Biochemist: The target is a DUF2087 domain-containing protein, or possibly one domain of it, with this sequence: MRYHYTEQEKENVVTNFMENNKVTKVPAKEKKKYILLAEFITRFEQGKIYTEKEINAELLKVYPTGEYVEQRRYLITFSFFKRTSDGSQYWLNLEE

The starting design is a 63-residue minibinder: MSKIVYSYDEAEKILEKFFKEQGDETKKQVYLYFDEFMSYRRDRGIPWTEEDMYEFLKRKLNQ

Predicted structure:
């Protein structure tokens, strides 16, 4: 777990950066990016393999269209997901 | 001279190097072009080098 955060910190980030279950703009601070993605990944099933296209589709439901590739990279960088070396398969990091 | 790139992690390091050379104003567009480059070659098993990515990205930015 890269960042520890409270329910109040989560609620503040959601209030400031989301509207109607969509991210309205991506925060500049890394901890806030982390918190938003921690909420985003609750939509995925542990133990399931996803294609890159499936990850992209879910990101596009939540993040602005121009953001999804960078946010997909953060899923790996923040250790929320693992992927194959060629990027064809993604899965939740089961340490939680 | 040119080294074939085998991993997504290495590809993303090359992309970050490209960003240092290009400035911030095109970053979001460059991410989209990067995704296009990677998915095309992955779907077809086409080997590629750092020069291939640079050439593709520069060409797309100059459209």
């Amino acid at each position: 777990m890269r960042y520890h955060y409270t329910e109040q910190e989560k609620e503040n980030v959601v209030t400031n950066f989301m509207e109607n279950n969509k991210v309205t703009k991506v925060p500049a601070k890394e901890k806030k990016k982390y918190i938003l993605l921690a909420e985003f990944i609750t939509r995925f099933e542990q133990g399931k393999i996803y294609t890159e296209k499936e990850i992209n589709a879910e990101l596009l439901k939540v993040y602005p269209t121009g953001e999804y590739v960078e946010q997909r990279r953060y899923l790996i960088t923040f250790s929320f997901f693992k992927r194959t070396s060629d990027g064809s398969q993604y899965w939740l990091n089961l340490e939680e | 001279m040119s080294k074939i790139v085998y991993s997504y992690d290495e590809a993303e390091k090359i992309l970050e190097k490209f960003f240092k050379e290009q400035g911030d104003e095109t970053k979001k567009q460059v991410y989209l072009y990067f995704d296009e480059f990677m998915s095309y070659r992955r779907d077809r098993g086409i080997p590629w080098t750092e020069e291939d990515m640079y050439e593709f990205l520069k060409r797309k930015l100059n459209q």

Where does it sit?

Structural biologist: Its first two helices cover target E52, a helical stretch from G66 to Y74, strand residue R83 and the loop from S85 to G87. The site is rich in glutamates and arginines. Structures and outcomes alike are computed, with nothing measured in a lab. Each variant is compared with the reference, the best design up to that point.

Biochemist: What does Y8Q do in the binder's first helix?

Structural biologist: Predicted affinity decreases. Y8 hydrogen-bonds to target E52 and R72, rests against R83, D86 and G87, and pairs its backbone with that of S85. Glutamine lacks the ring's reach and surface, which may matter, but the variant cannot be placed reliably.

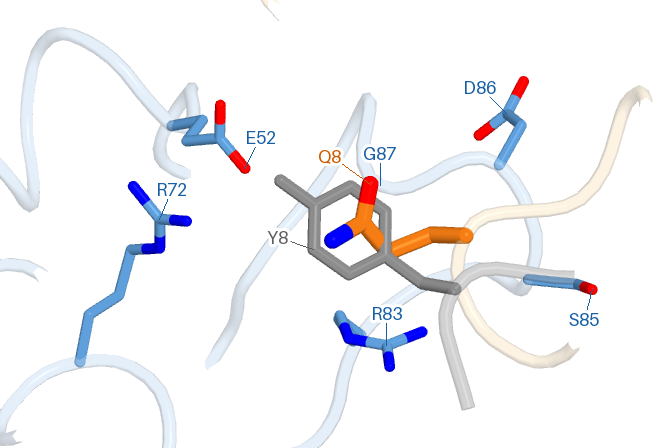
Y8Q, with the old side chain gray, the new one orange, and target E52, R72, R83 and S85 to G87 blue. These views use one predicted model apiece and draw its polar contacts as dashes; only those that persist from model to model count as bonds in the text.

Biochemist: And S7L in a loop, with D35Y in the second helix?

Structural biologist: This is a poorer predicted binder. S7 only grazes target S85, whereas D35, though near the like-charged E52, forms a salt bridge with R72, hydrogen-bonds to Y68 and touches V69. The new arrangement is uncertain, but a bulky, neutral tyrosine cannot keep that charge pairing.

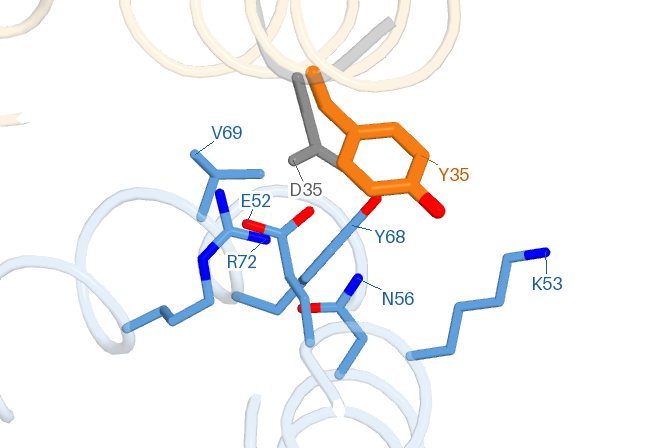
D35Y overlaid on the reference pose, near target E52, Y68, V69 and R72.

Biochemist: What about K28Q and S39A, both in the second helix?

Structural biologist: Predicted affinity is about the same, so the reference stays. Q28 trades lysine's salt bridge with target E67 for packing against G66, and A39 loses a faint contact with E52. That bridge appears dispensable here.

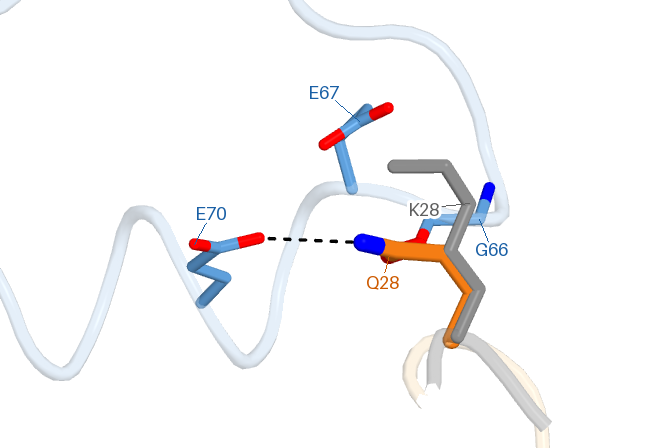
K28Q beside target G66, E67 and E70.

Biochemist: How do S7Q, Y8E and Y31E fare together?

Structural biologist: The modelled interaction gets weaker. Besides altering peripheral S7 and removing the Y8 ring, the variant loses Y31, which lies across target V69, E70 and R73 and hydrogen-bonds to R73. No dependable pose emerges, though the new carboxylates might be repelled by target E52 and E70.

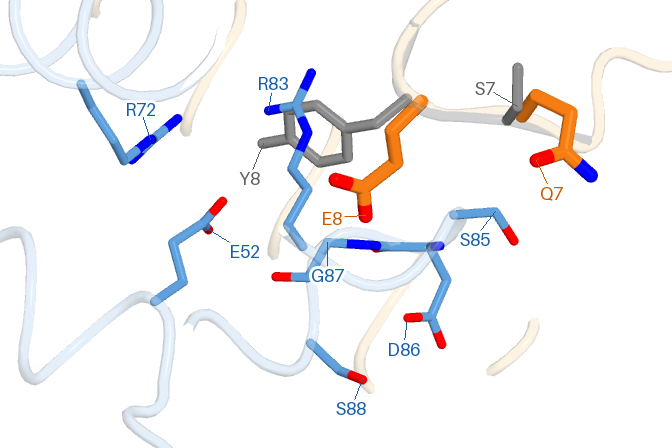
Y8E and S7Q overlaid on the reference pose, near target E52, R72, R83 and S85.

Biochemist: Suppose the second helix gets L32F and S39Y?

Structural biologist: That is computed to be unfavorable. L32 nestles against target Y68, and S39 just reaches E52. Larger aromatic side chains could crowd this face, but without a trustworthy structure I cannot single out either edit.

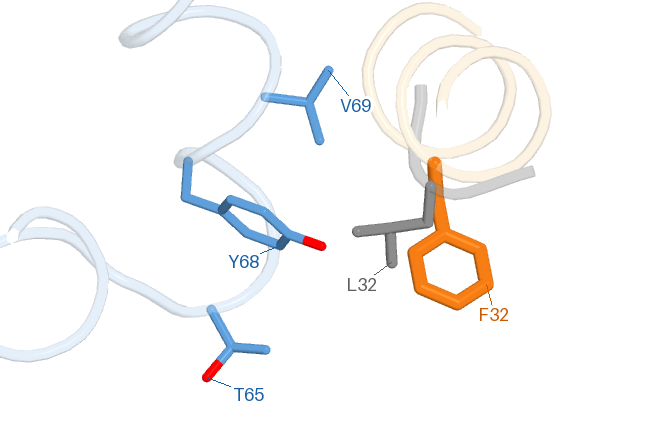
L32F with target T65, Y68 and V69.

Biochemist: And R42P, farther along that helix?

Structural biologist: It is expected to be a weaker binder. R42 forms a salt bridge with target E52 and leans on S88. The variant's placement is unresolved, but proline removes the charge and tends to disrupt helices, and either could be responsible.

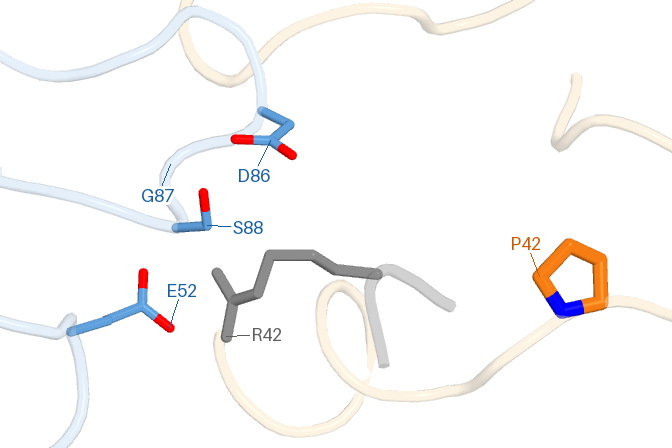
R42P overlaid on the reference pose, near target E52, D86, G87 and S88.

Biochemist: What happens with Y8Q, E16D and E25S?

Structural biologist: Predicted affinity increases, and this becomes the reference. Q8 gives up the hydrogen bonds to target E52 and R72 but keeps the R83 packing and the backbone bond to S85. The shorter D16 retains a salt bridge with target R73, while binder position 25 has no lasting contact before or after. The contacts don't explain the gain. Since Y8Q alone is computed to be unfavorable, its companions evidently matter.

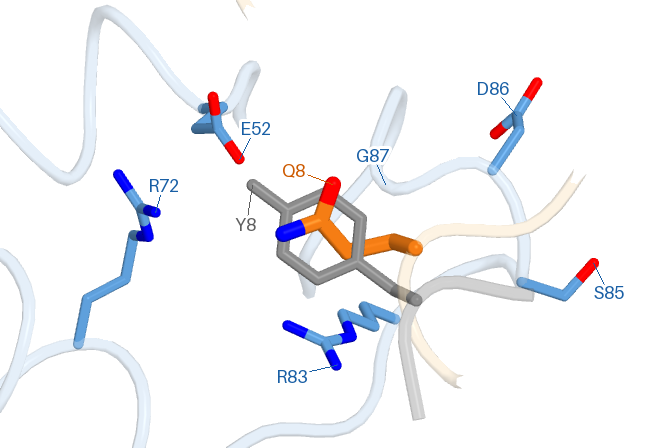
Y8Q among target E52, R72, R83 and S85 to G87.

Biochemist: From there, what do Y6F, D16S and K28R give?

Structural biologist: A poorer predicted binder. Loop position 6 stays marginal, S16 loses the bridge to target R73, and R28 lies against T65 instead of pairing with E67. Binder Y31 also loses its hold on R73, and binder S7 its packing against S85. Reduced engagement of R73 is a plausible cause.

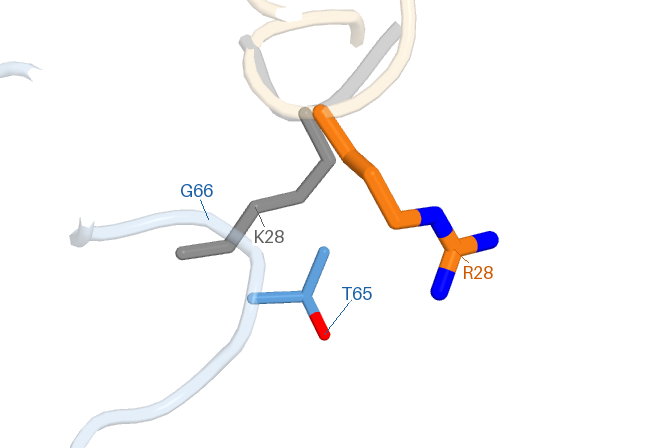
K28R near target T65 and G66, with the old binder overlaid on the new pose.

Biochemist: How about D9I, E12D and L15T along the first helix?

Structural biologist: Predicted affinity decreases sharply. In the reference, D9 pairs with target R83, E12 bridges both R73 and R83, and L15 brushes R73. Removing one acid and shortening another may undermine this network, although the variant has no reliable pose to show it.

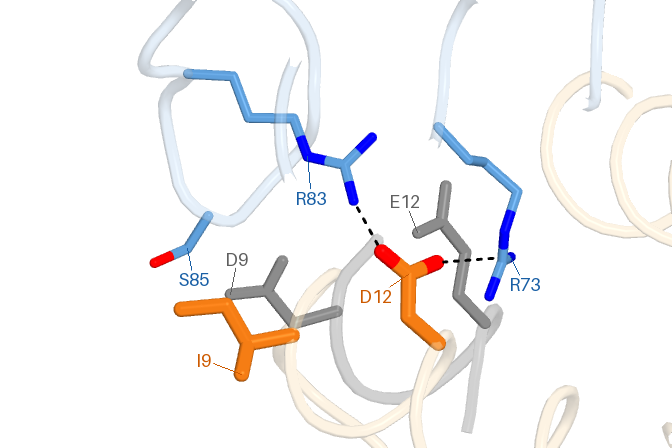
E12D and D9I with target R73, R83 and S85.

Biochemist: And D16K with Y31T?

Structural biologist: The modelled interaction gets much weaker. Both original residues engage target R73. The new geometry is uncertain, but lysine would bring a positive charge toward that arginine, and threonine is short, branched and less suited to a helix.

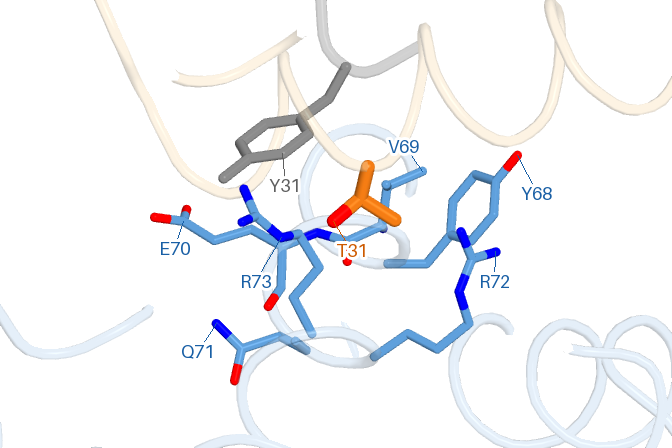
Y31T overlaid on the reference pose, beside target Y68 to R73.

Biochemist: What comes of E12D with L32H?

Structural biologist: The pair is computed to be unfavorable. D12 keeps the salt bridges to target R73 and R83, while H32 retains little of leucine's packing against Y68. That suggests lost hydrophobic contact, though the shorter acid could also contribute.

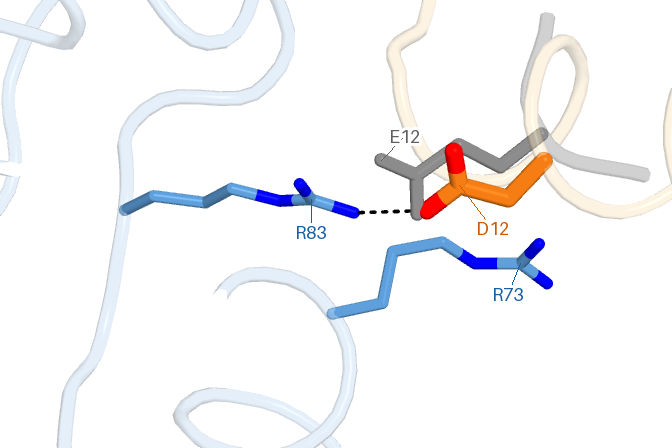
E12D with target R73 and R83.

Biochemist: What about K27G, Y31D and D43V in the second helix?

Structural biologist: This is expected to be a far weaker binder. K27 forms a salt bridge with target E70, Y31 covers that same glutamate, and D43 hardly reaches target K53. The complex is not confidently modelled, but removing a positive charge and adding a negative one near E70 probably hurts. Glycine may also loosen the helix.

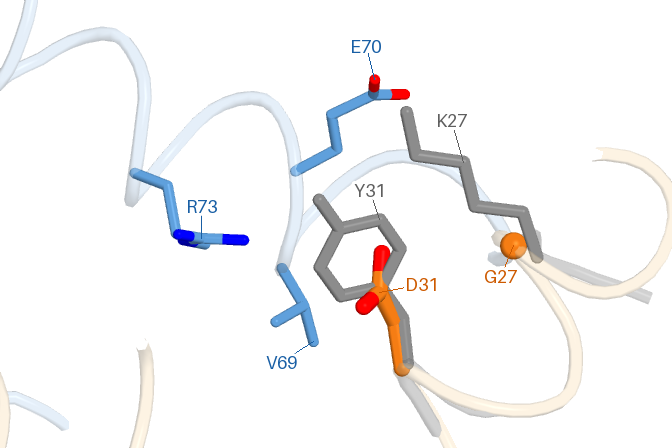
Y31D and K27G overlaid on the reference pose, near target V69, E70 and R73.

Biochemist: And Y6F with S39T?

Structural biologist: The result is a better predicted binder, and both edits carry forward. F6 skims target S85 as well as D86, and T39 makes a glancing contact with E52 where serine has no steady one. Such light contacts explain little, so the effect may lie within the binder.

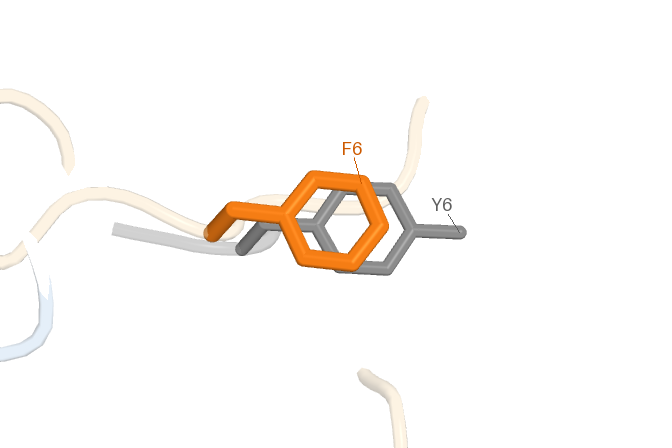
Y6F, with no target residue close enough to be drawn.

Biochemist: What does M1G do at the binder's N-terminus?

Structural biologist: The modelled interaction gets stronger, making this the reference. Neither methionine nor glycine keeps contact with the target, so the interface offers no explanation.

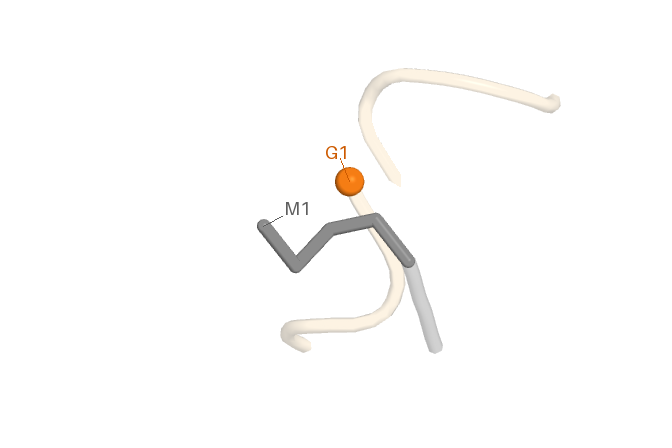
M1G, with no target residue near enough to show.

Biochemist: What if Q8Y is combined with Y31F?

Structural biologist: Predicted affinity is essentially unchanged, and neither edit is kept. Y8 regains its hydrogen bonds to target E52 and R72. F31, lacking the hydroxyl, still covers V69 and E70 but lets go of R73. A gain and a loss may cancel, or both may be small.

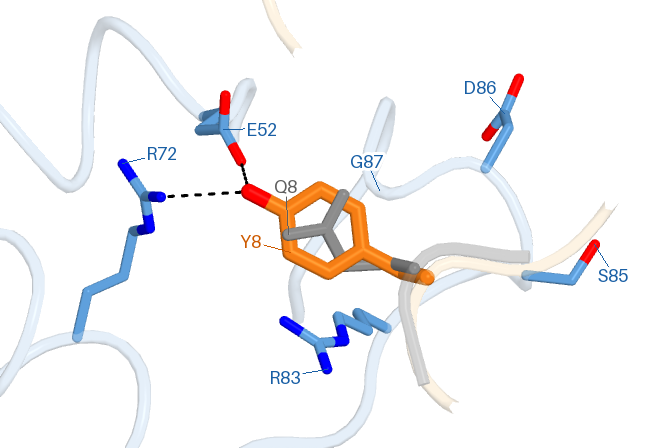
Q8Y with target E52, R72, R83 and S85 to G87.

Biochemist: How do D9A, D16P and K27Q turn out?

Structural biologist: They are computed to be strongly unfavorable. The original side chains form salt bridges with target R83, R73 and E70, respectively. No clear pose is found, but all the replacements are neutral, and proline may also distort the first helix.

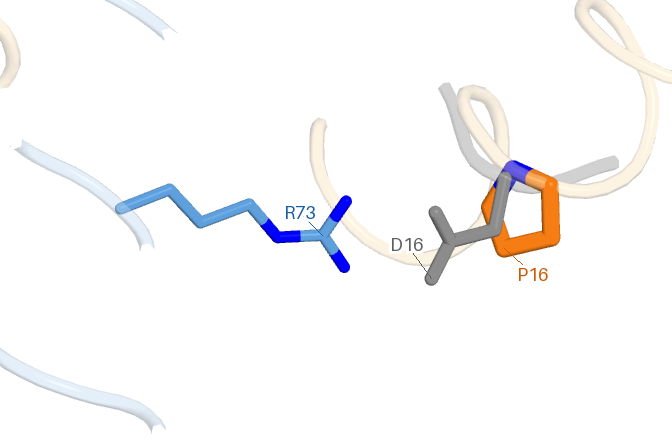
D16P overlaid on the reference pose, beside target R73.

Biochemist: And F19I in the first helix, with Y31N?

Structural biologist: This is expected to be a stronger binder, and it becomes the reference. N31 no longer packs against target R73 but still hydrogen-bonds to it and touches V69 and E70. I19 lightly meets R73, where F19 has no steady contact. Binder L15, K27 and K28 gain packing against target R73, E70 and G66, respectively. Perhaps the smaller side chains let the helices settle closer, though neither edit is isolated.

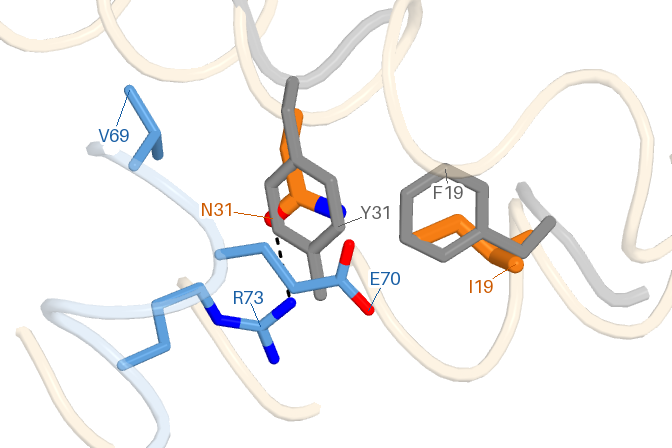
Y31N and F19I with target V69, E70 and R73.

Biochemist: What about Q8Y with N31M?

Structural biologist: Predicted affinity decreases. Y8 again hydrogen-bonds to target E52 and R72, while M31 keeps the V69 and E70 packing but loses the bond to R73. Binder K28 and D43 gain salt bridges with target E70 and K53. However, binder E12 loses a backbone hydrogen bond with R73, and the recently gained K27 and K28 packing disappears. Those losses seem to outweigh the additions.

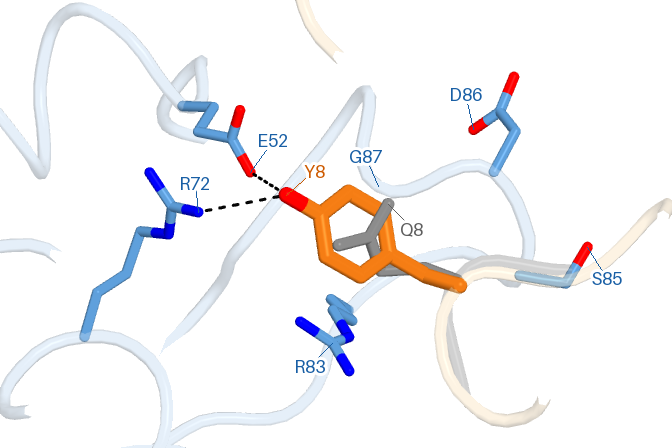
Q8Y near target E52, R72, R83 and S85 to G87.

Biochemist: Which design is best overall?

Structural biologist: The one carrying M1G, Y6F, Y8Q, E16D, F19I, E25S, Y31N and S39T. It is a far better predicted binder than the start, with a confidently modelled interface: GSKIVFSQDEAEKILDKFIKEQGDSTKKQVNLYFDEFMTYRRDRGIPWTEEDMYEFLKRKLNQ

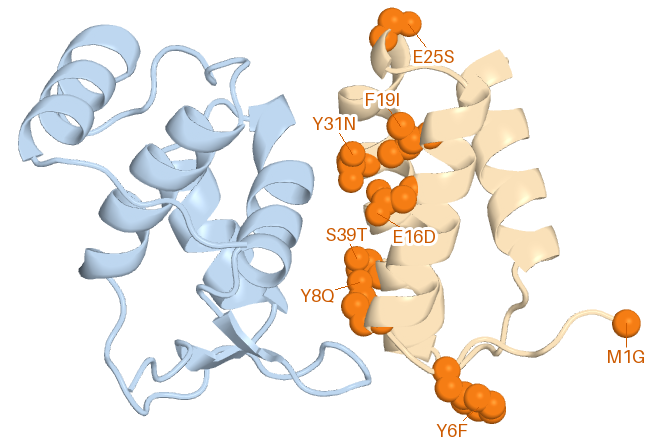
The final complex, with the target pale blue, the binder pale orange and side chains that differ from the start as orange spheres.

Biochemist: So what does this target want from a binder?

Structural biologist: The predictions favor an acidic first helix, with D9, E12 and D16 facing target R83 and R73, and L15 packing against R73. Binder position 8 pairs its backbone with target S85 and rests on R83, as either glutamine or tyrosine depending on context.

On the second helix, they favor K27 and R42 opposite target E70 and E52, leucine at 32 against Y68, and D35 reaching R72 and Y68. The charge on binder K28 seems less important. Position 31 does best with a neutral side chain that covers target V69 and E70 and hydrogen-bonds to R73, as asparagine does in the design with I19.

They disfavor prolines in these helices, acids at 31, bulky aromatics at 32, 35 or 39, and removing or reversing the charges facing the target's arginines. Most of those warnings come from combined edits, so they are less certain for any single position.